# Designing a nanobody against glucose-1-phosphate adenylyltransferase

The target is glucose-1-phosphate adenylyltransferase from Pasteurellaceae, possibly a single domain of it: MIEHTVILPQVTIGKNCVIKRAVIDRHCVIPDGLEIGVNAEEDAKRFRVSKMAIVLVTQSMLDKLAGKKLIRILNIQFSKR

The starting nanobody, numbered sequentially along its chain like the target: QVQLVESGGGVVQPGRSLRLSCAASGSTDNILTIGWYRQAPGKQRELVASIVIVFDEINYADSVKGRFTISRDNSKNTMYLQMNSLKPEDTAVYYCYAEDVYMDYYHGVDQYDYWGQGTQVTVSS

Predicted structure:
């Protein structure tokens, strides 16, 4: 479900997403089942929230949510070889 | 870089009307929200009316609903606040406001608030 949302070009949205009151930056890949604009406390932890409660989403924020910390740890171990 | 210039403030009797104008110049393509705030002496600045441009959504403070009307003229890059049935409690400095947002992968979100210098509205008998 998507409502009150501006989606910029070349965005891919996964299945079963709920997106409300947001602006999605170009080239974002929204993973399956992500909820944006549903829980204000969770939105503030993961994304930027504007003065009028618009959730602003970039791909760098989505990369952090997808556990880039684990990917960095794996890459460090692998690259030492 | 947005510049905001207010006009239309003044001293009026209760029950009268004023119309405030806010002319915007500079780079306005990325403006997310525009609106009016006011600040009375000894009080915090409060939202009066806003237009969330990306959704064409208008919001009013409860204290002004039915009396104030926000509008805009895109051809003139100008926003208006029509203030009817003015009361002494509407006395304040009124500020034009714009929220600018720039988004990209490397910087995330760069957000900046622009404020006009304010225009005094005094409602007094």
């Amino acid at each position: 479900m998507i409502e009150h949302t501006v989606i910029l070009p070349q965005v891919t949205i996964g299945k079963n997403c709920v997106i409300k009151r947001a602006v999605i930056d170009r080239h974002c890949v929204i993973p399956d089942g992500l909820e944006i604009g549903v829980n204000a406390e969770e939105d503030a932890k993961r994304f930027r929230v504007s003065k009028m409660a618009i959730v602003l989403v970039t791909q760098s924020m989505l990369d952090k949510l997808a556990g880039k910390k684990l990917i960095r740890i794996l890459n460090i171990q692998f690259s030492k070889r | 870089q947005v510049q905001l210039v207010e006009s239309g403030g003044g001293v009026v009797q209760p029950g009268r009307s004023l119309r405030l104008s806010c002319a915007a110049s500079g780079s306005t393509d990325n403006i997310l929200t525009i609106g009016w705030y006011r600040q009375a002496p000894g009080k915090q600045r409060e939202l009066v009316a806003s237009i969330v441009i990306v959704f064409d959504e208008i919001n009013y403070a409860d204290s002004v609903k039915g009396r104030f009307t926000i509008s805009r003229d895109n051809s003139k890059n100008t926003m208006y606040l029509q203030m009817n049935s003015l009361k002494p409690e509407d006395t304040a400095v009124y500020y034009c406001y714009a929220e600018d947002v720039y988004m990209d992968y490397y910087h995330g979100v760069d957000q900046y608030d622009y404020w006009g210098q304010g225009t005094q509205v005094t409602v007094s008998s």

Every structure here is computed, and every verdict on binding is a prediction rather than a measurement.

Trial 1. The starting design, our first template, receives E57->S, V101->L, D104->E and Y105->W. On the target, E57 forms a salt bridge with R21, V101 rests on L56, D104 grazes D25 and T58, and Y105 lies against Q59 and S60, hydrogen-bonding to S60 and D63. The predicted consequence for complex formation is a large loss. No reliable pose emerges. Serine cannot keep the salt bridge, but any of the substitutions could be responsible.

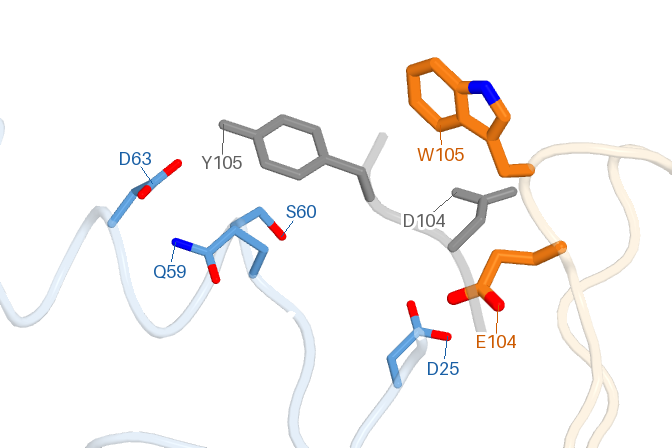
Y105->W and D104->E overlaid on the template's pose near target D25, Q59, S60 and D63, with old side chains gray, new ones orange and target residues blue. Each close-up shows one of several predicted models, with close polar atoms joined by dashes; a bond that most other predictions lack is treated as absent in the text.

Trial 2. Next come S50->T, V52->R, Y97->H and Y105->F. Binder S50 and V52 in CDR2 both meet target M52, the serine only lightly; V52 also touches target I54, Y97 meets target K51, and Y105 reaches target Q59, S60 and D63. Predicted affinity turns out much lower. The binder cannot be placed with confidence, perhaps because a long, charged arginine suits the greasy M52 and I54 patch poorly.

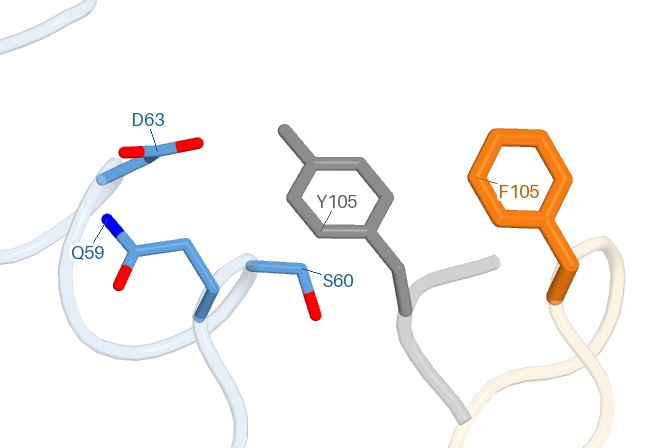
Y105->F overlaid on the template's pose beside target Q59, S60 and D63.

Trial 3. The substitutions are T33->N, I34->M, M103->L and Q111->E. On the target, T33 touches M52, I34 has no steady partner, M103 spreads across D25, L56, V57 and T58, and Q111 skims R48. This variant is a predicted regression from the template. Its pose is uncertain, though branched leucine may fit less well than flexible methionine.

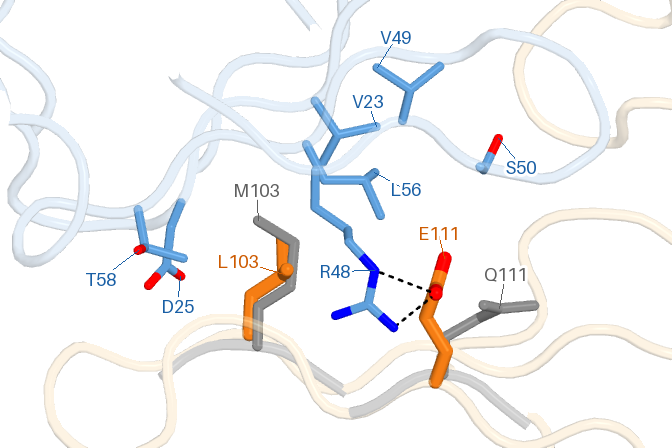
M103->L and Q111->E among target V23, D25, R48, L56 and T58.

Trial 4. This trial combines T33->G, S50->Q, F55->W and E57->M. Binder T33 and S50 adjoin target M52, F55 sits against target H4, T5, R21 and I54, and E57 pairs with target R21. Introduced into the template, the set produces a loss in predicted binding. There is no dependable pose; removing the salt bridge and enlarging the ring are both plausible costs.

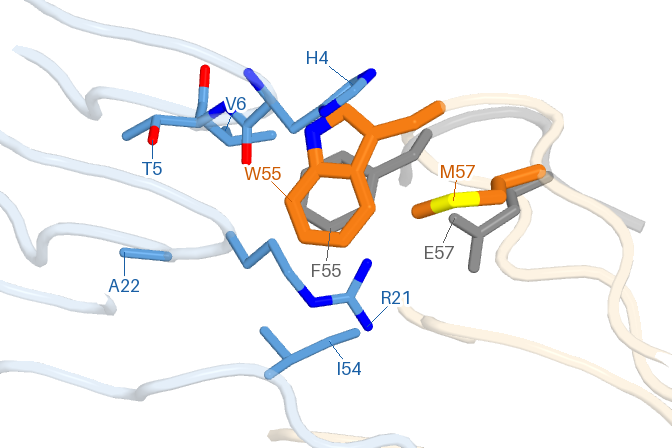
F55->W and E57->M near target H4, T5, R21 and I54.

Trial 5. CDR3 takes D100->E and Y105->P. D100 has no steady contact, while Y105 lies on target Q59 and S60 and hydrogen-bonds to S60 and D63. The modelled complex shows improved binding, and this variant becomes the template. P105 gives up the D63 bond but nestles against target D25 and R26, with a backbone-to-backbone hydrogen bond to S60. The backbone of binder D104 now bonds to target D25, while F55 and E99 add packing against target V6 and K51, respectively. Proline may hold the loop in a favorable shape, although a contribution from E100, still without a partner, cannot be excluded.

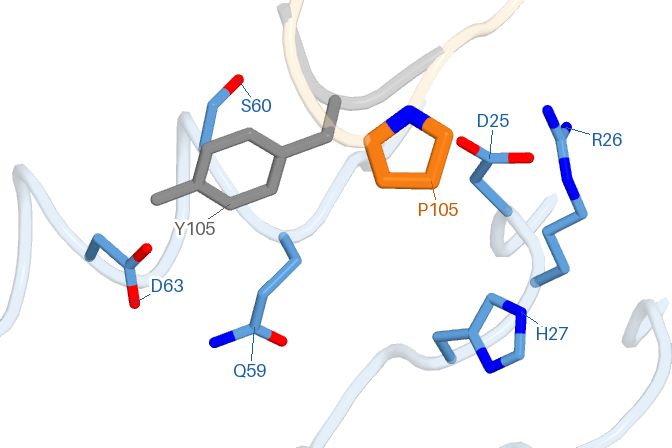
Y105->P with target D25, R26, Q59, S60 and D63.

Trial 6. Now come S50->N, E57->W, Y106->W and G108->Y. Binder S50 touches target M52, E57 pairs with target R21, and Y106 and G108 brush target S60, the glycine also grazing T58. The computed effect on complex formation is a large loss. No trustworthy pose is found. The salt bridge is again impossible, and the added aromatic bulk may crowd the loop.

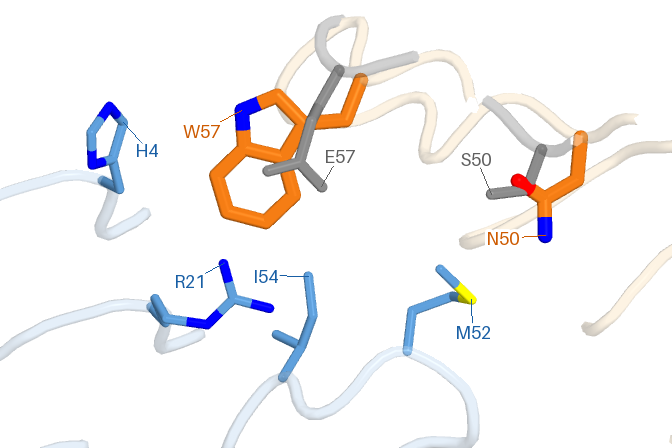
E57->W and S50->N near target H4, R21, M52 and I54.

Trial 7. The pair is L32->K and E99->V. L32 in CDR1 leans on target I54, and E99 lies against target K51 and hydrogen-bonds to its backbone. Expected affinity comes out far lower. The model settles on no clear pose. Lysine brings charge to a hydrophobic contact and valine's side chain cannot hydrogen-bond, so either could be costly.

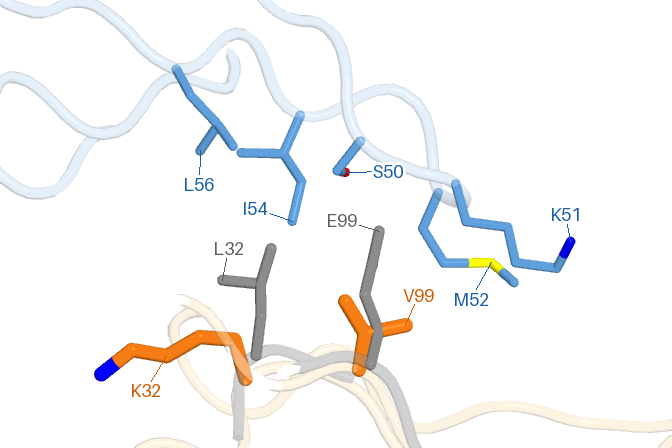
E99->V and L32->K overlaid on the template's pose near target K51, M52, I54 and L56.

Trial 8. The template receives L32->F, V101->I, Y106->D and Q111->R. On the target, L32 touches I54, V101 touches L56, Y106 grazes S60, and Q111 hydrogen-bonds to R48. The variant is a predicted improvement and becomes the template. F32 now covers target V23 and L56, I101 stays on L56, and D106 still only brushes S60. R111 lies against target R48 despite their like charges. The backbone of binder G108 gains a hydrogen bond to target S60, while M103 leaves target V57. Fuller hydrophobic coverage around L56 is a reasonable explanation, but no single substitution can be credited.

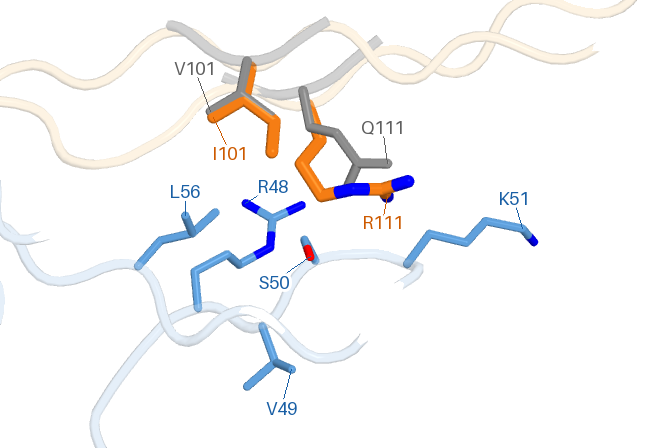
Q111->R and V101->I beside target R48, S50, K51 and L56.

Trial 9. Y102->F removes the hydroxyl from a CDR3 residue with no steady target contact. It produces essentially no net change in predicted binding, so the template keeps its tyrosine. F102 finds no partner either, which suggests that the hydroxyl matters little here.

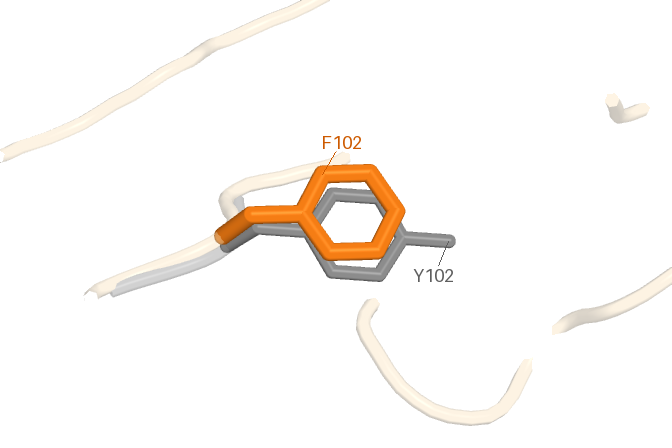
Y102->F, with no target residue close enough to be drawn.

Trial 10. I101->Y alters the side chain resting on target L56. Following this substitution, the modelled complex shows severely impaired binding. Y101 keeps L56 and reaches target S50, but binder Y37 and Y97 lose target K51, and binder L47 loses target M52. The ring is probably too large and shifts that part of the interface apart. A new contact can cost several existing ones.

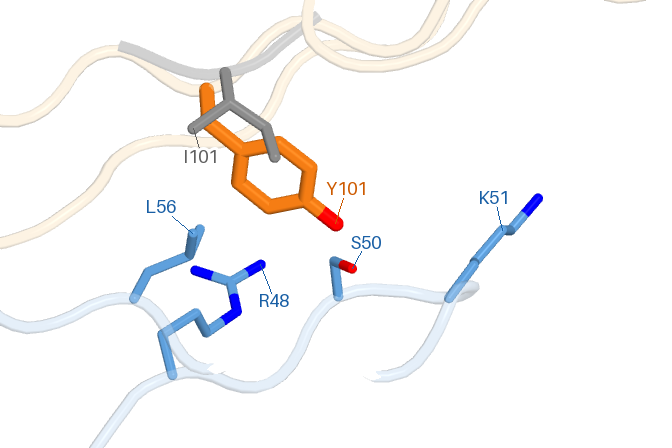
I101->Y among target R48, S50, K51 and L56.

Trial 11. This set is S50->I, E57->R, Y97->W and E99->D. Binder S50 skims target M52, E57 pairs with target R21, Y97 touches target K51, and E99 lies on target S50 and K51, bonding to the latter's backbone. The predicted result for complex formation is a heavy loss. The pose is unresolved, but R57 would be expected to repel target R21, and the shorter D99 may not reach its partner.

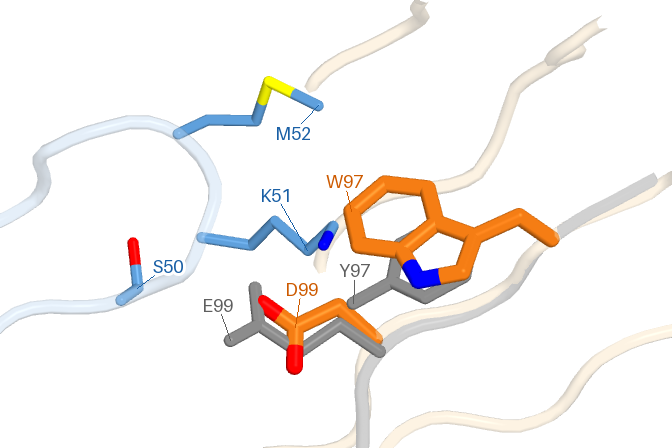
E99->D and Y97->W overlaid on the template's pose near target S50, K51 and M52.

Trial 12. I101->V, P105->Y, D106->Y and R111->Q restore starting residues in CDR3. On the target, I101 touches L56, P105 meets D25, R26 and S60, D106 grazes S60, and R111 lies on R48. Predicted affinity turns out lower. Y105 recovers its original contacts and M103 regains target V57, but V101 and Q111 now only brush the target, and Y106 has no steady partner. E99 loses its packing and G108 its hydrogen bond. Since F32 and E100 remain, the earlier gains seem to depend at least partly on the reverted group.

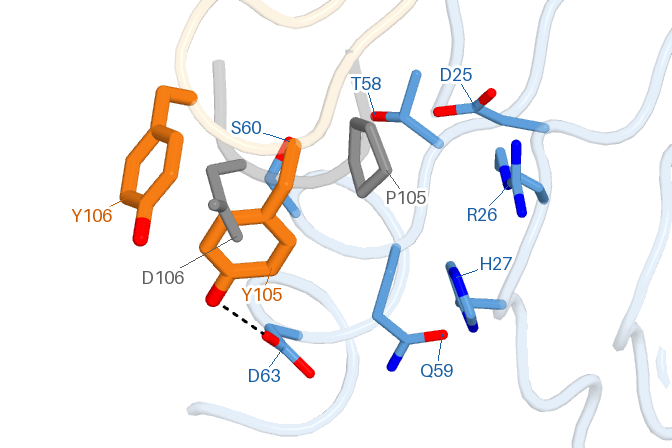
P105->Y and D106->Y near target D25, R26, Q59, S60 and D63.

Trial 13. The substitutions are S50->L, F55->I, P105->V and G108->S. On the target, binder S50 grazes M52, F55 covers H4, T5, V6, R21 and I54, P105 meets D25, R26 and S60, and G108 bonds through its backbone to S60. The variant is predicted to fall far behind the template. No convincing pose results. Isoleucine may cover less surface than the ring, and replacing proline and glycine may reshape CDR3.

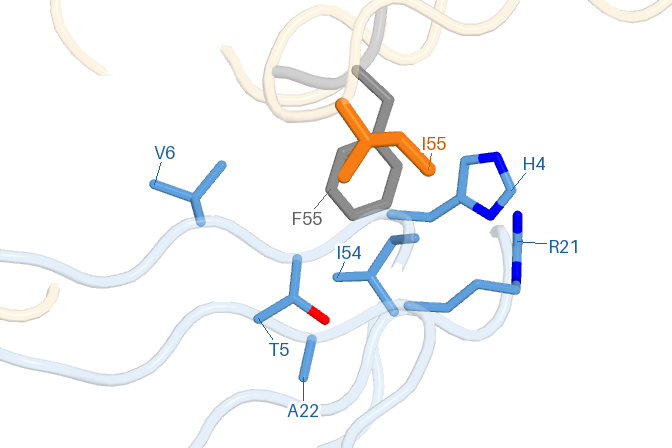
F55->I beside target H4, T5, V6, R21 and I54.

Trial 14. P105->V is now tested alone, at the proline that rests on target D25 and R26 and shares a backbone hydrogen bond with S60. It produces a large loss in computed binding. V105 merely skims target D25 and S60, and G108 also loses its bond to S60. New contacts from F55 to target A22 and from M103 to target V57 do not compensate. Valine is similar to proline in size, so the ring's restraint on the backbone is probably what counts.

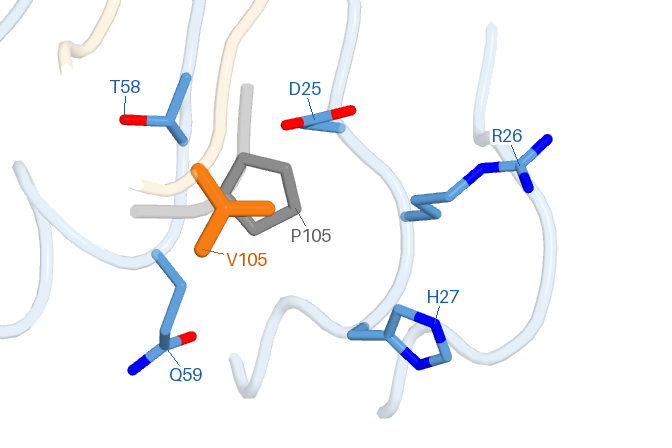
P105->V near target D25, R26, H27, T58 and Q59.

Trial 15. The pair is F32->Y and D113->Y. F32 covers target V23 and L56, and D113 in CDR3 lightly touches target K51. The modelled complex shows greatly impaired binding. Yet Y32 keeps both partners, Y113 settles on K51, and F55, M103 and R111 gain contacts, so the contacts do not explain the result. Burying a hydroxyl against hydrophobic residues, or removing an acid near a lysine, might be responsible.

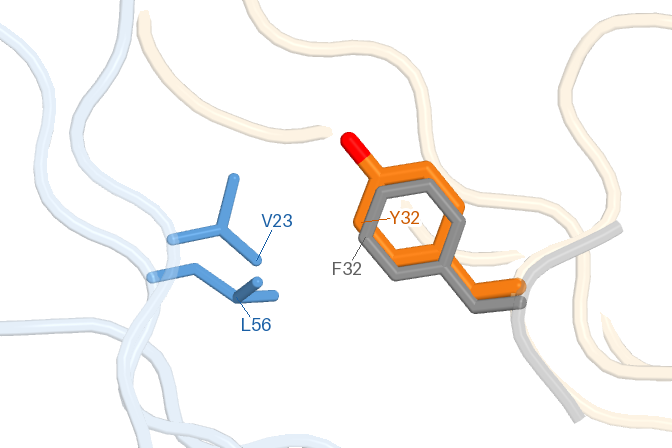
F32->Y against target V23 and L56.

Trial 16. F32->W and D113->N revisit the ring on target V23 and L56 and the acid near target K51. The expected consequence for complex formation is a large loss. This time no reliable pose appears. Both this trial and the previous one enlarge residue 32 and neutralize residue 113, so the two effects cannot be separated.

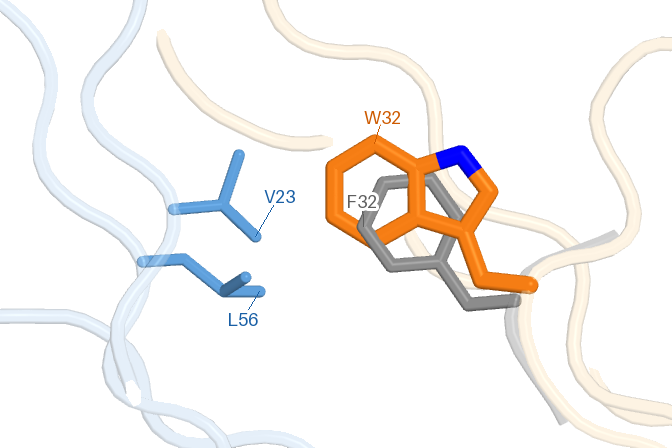
F32->W beside target V23 and L56.

Trial 17. Next are E99->D and D106->P. E99 lies on target S50 and K51 and bonds to the K51 backbone, while D106 brushes target S60. Predicted affinity comes out much lower. The binder's placement is uncertain. Aspartate keeps the charge but may lack the reach, and a second consecutive proline could distort the loop.

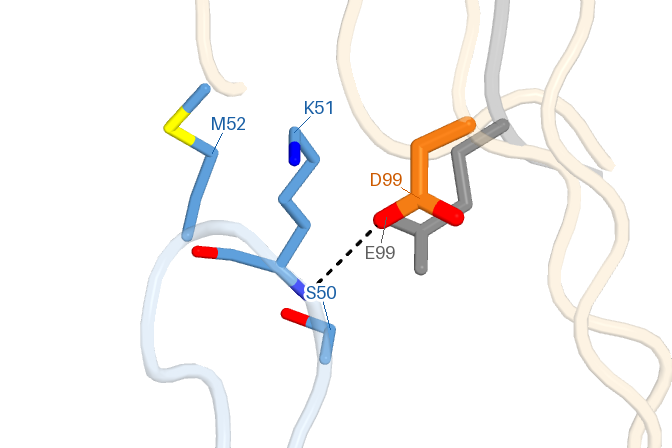
E99->D near target S50, K51 and M52.

Trial 18. The template receives F55->G, Y97->V, D104->N and R111->K. On the target, F55 spans H4, T5, V6, R21 and I54, Y97 touches K51, the D104 backbone bonds to D25, and R111 lies on R48. This is a steep predicted regression. Without a dependable pose, the loss of two aromatic packing surfaces is only a likely cause.

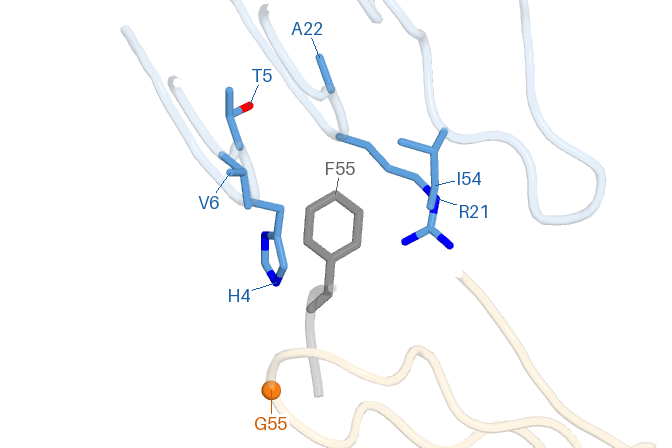
F55->G overlaid on the template's pose near target H4, T5, V6, R21 and I54.

Trial 19. V54->P changes a CDR2 residue that only grazes target V6 and I54. It produces a gain in predicted binding and is carried forward. P54 itself just brushes V6, but binder F32 adds target S50 and I54, and F55 adds target V23. Meanwhile T33 leaves target M52, and F55 leaves target R21. The benefit looks indirect: proline may stiffen the turn and seat the two phenylalanines better.

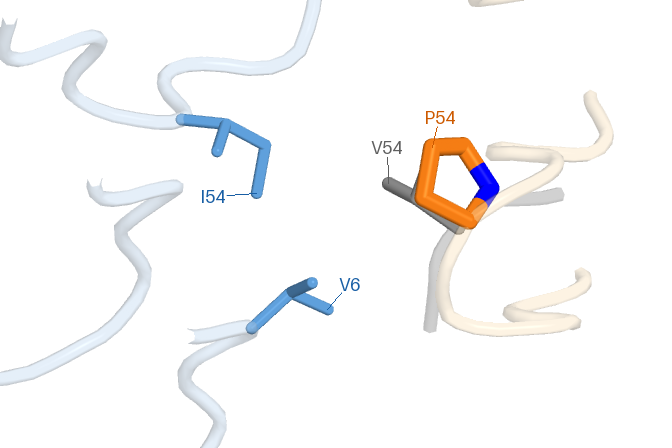
V54->P beside target V6 and I54.

The best design overall comes from trial 19 and carries L32->F, V54->P, D100->E, V101->I, Y105->P, Y106->D and Q111->R. It is predicted to bind far better than the start, with a confidently modelled interface.

Its sequence is: QVQLVESGGGVVQPGRSLRLSCAASGSTDNIFTIGWYRQAPGKQRELVASIVIPFDEINYADSVKGRFTISRDNSKNTMYLQMNSLKPEDTAVYYCYAEEIYMDPDHGVDRYDYWGQGTQVTVSS

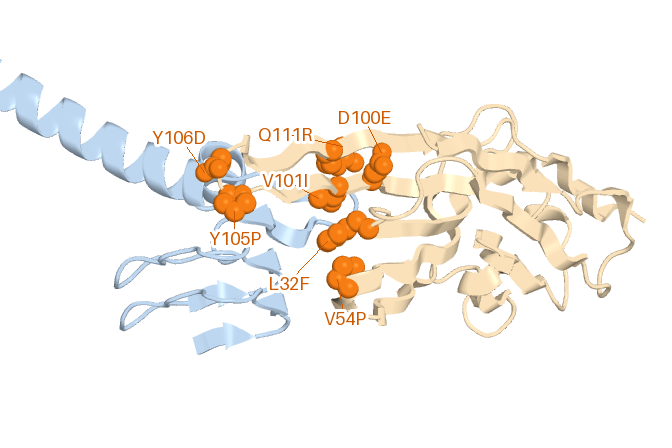
The whole final complex, with the target pale blue, the binder pale orange and side chains that differ from the start as orange spheres.

The predictions favor well-fitted hydrophobic coverage of target V23, I54 and L56. Phenylalanines at binder positions 32 and 55 supply much of it, joined around L56 by I101, flexible M103 and V109, while L47 and V52 cover target M52. Around this core, they favor keeping E57 opposite target R21, and Y97 and E99 against target K51, although these residues were only ever changed alongside others.

Loop shape also appears to matter. Proline is favored at binder positions 54 and 105, and the backbone at D104, P105, G108 and V109 hydrogen-bonds to target D25, S60 and R48. Arginine at 111 is tolerated beside target R48, and position 102 accepts tyrosine or phenylalanine.

The clearest things to avoid, each predicted to be costly on its own, are tyrosine at binder position 101 and valine at 105. Combined substitutions argue more tentatively against charged or larger residues at 32, replacing F55, shortening E99, and removing the acids at 57 and 113.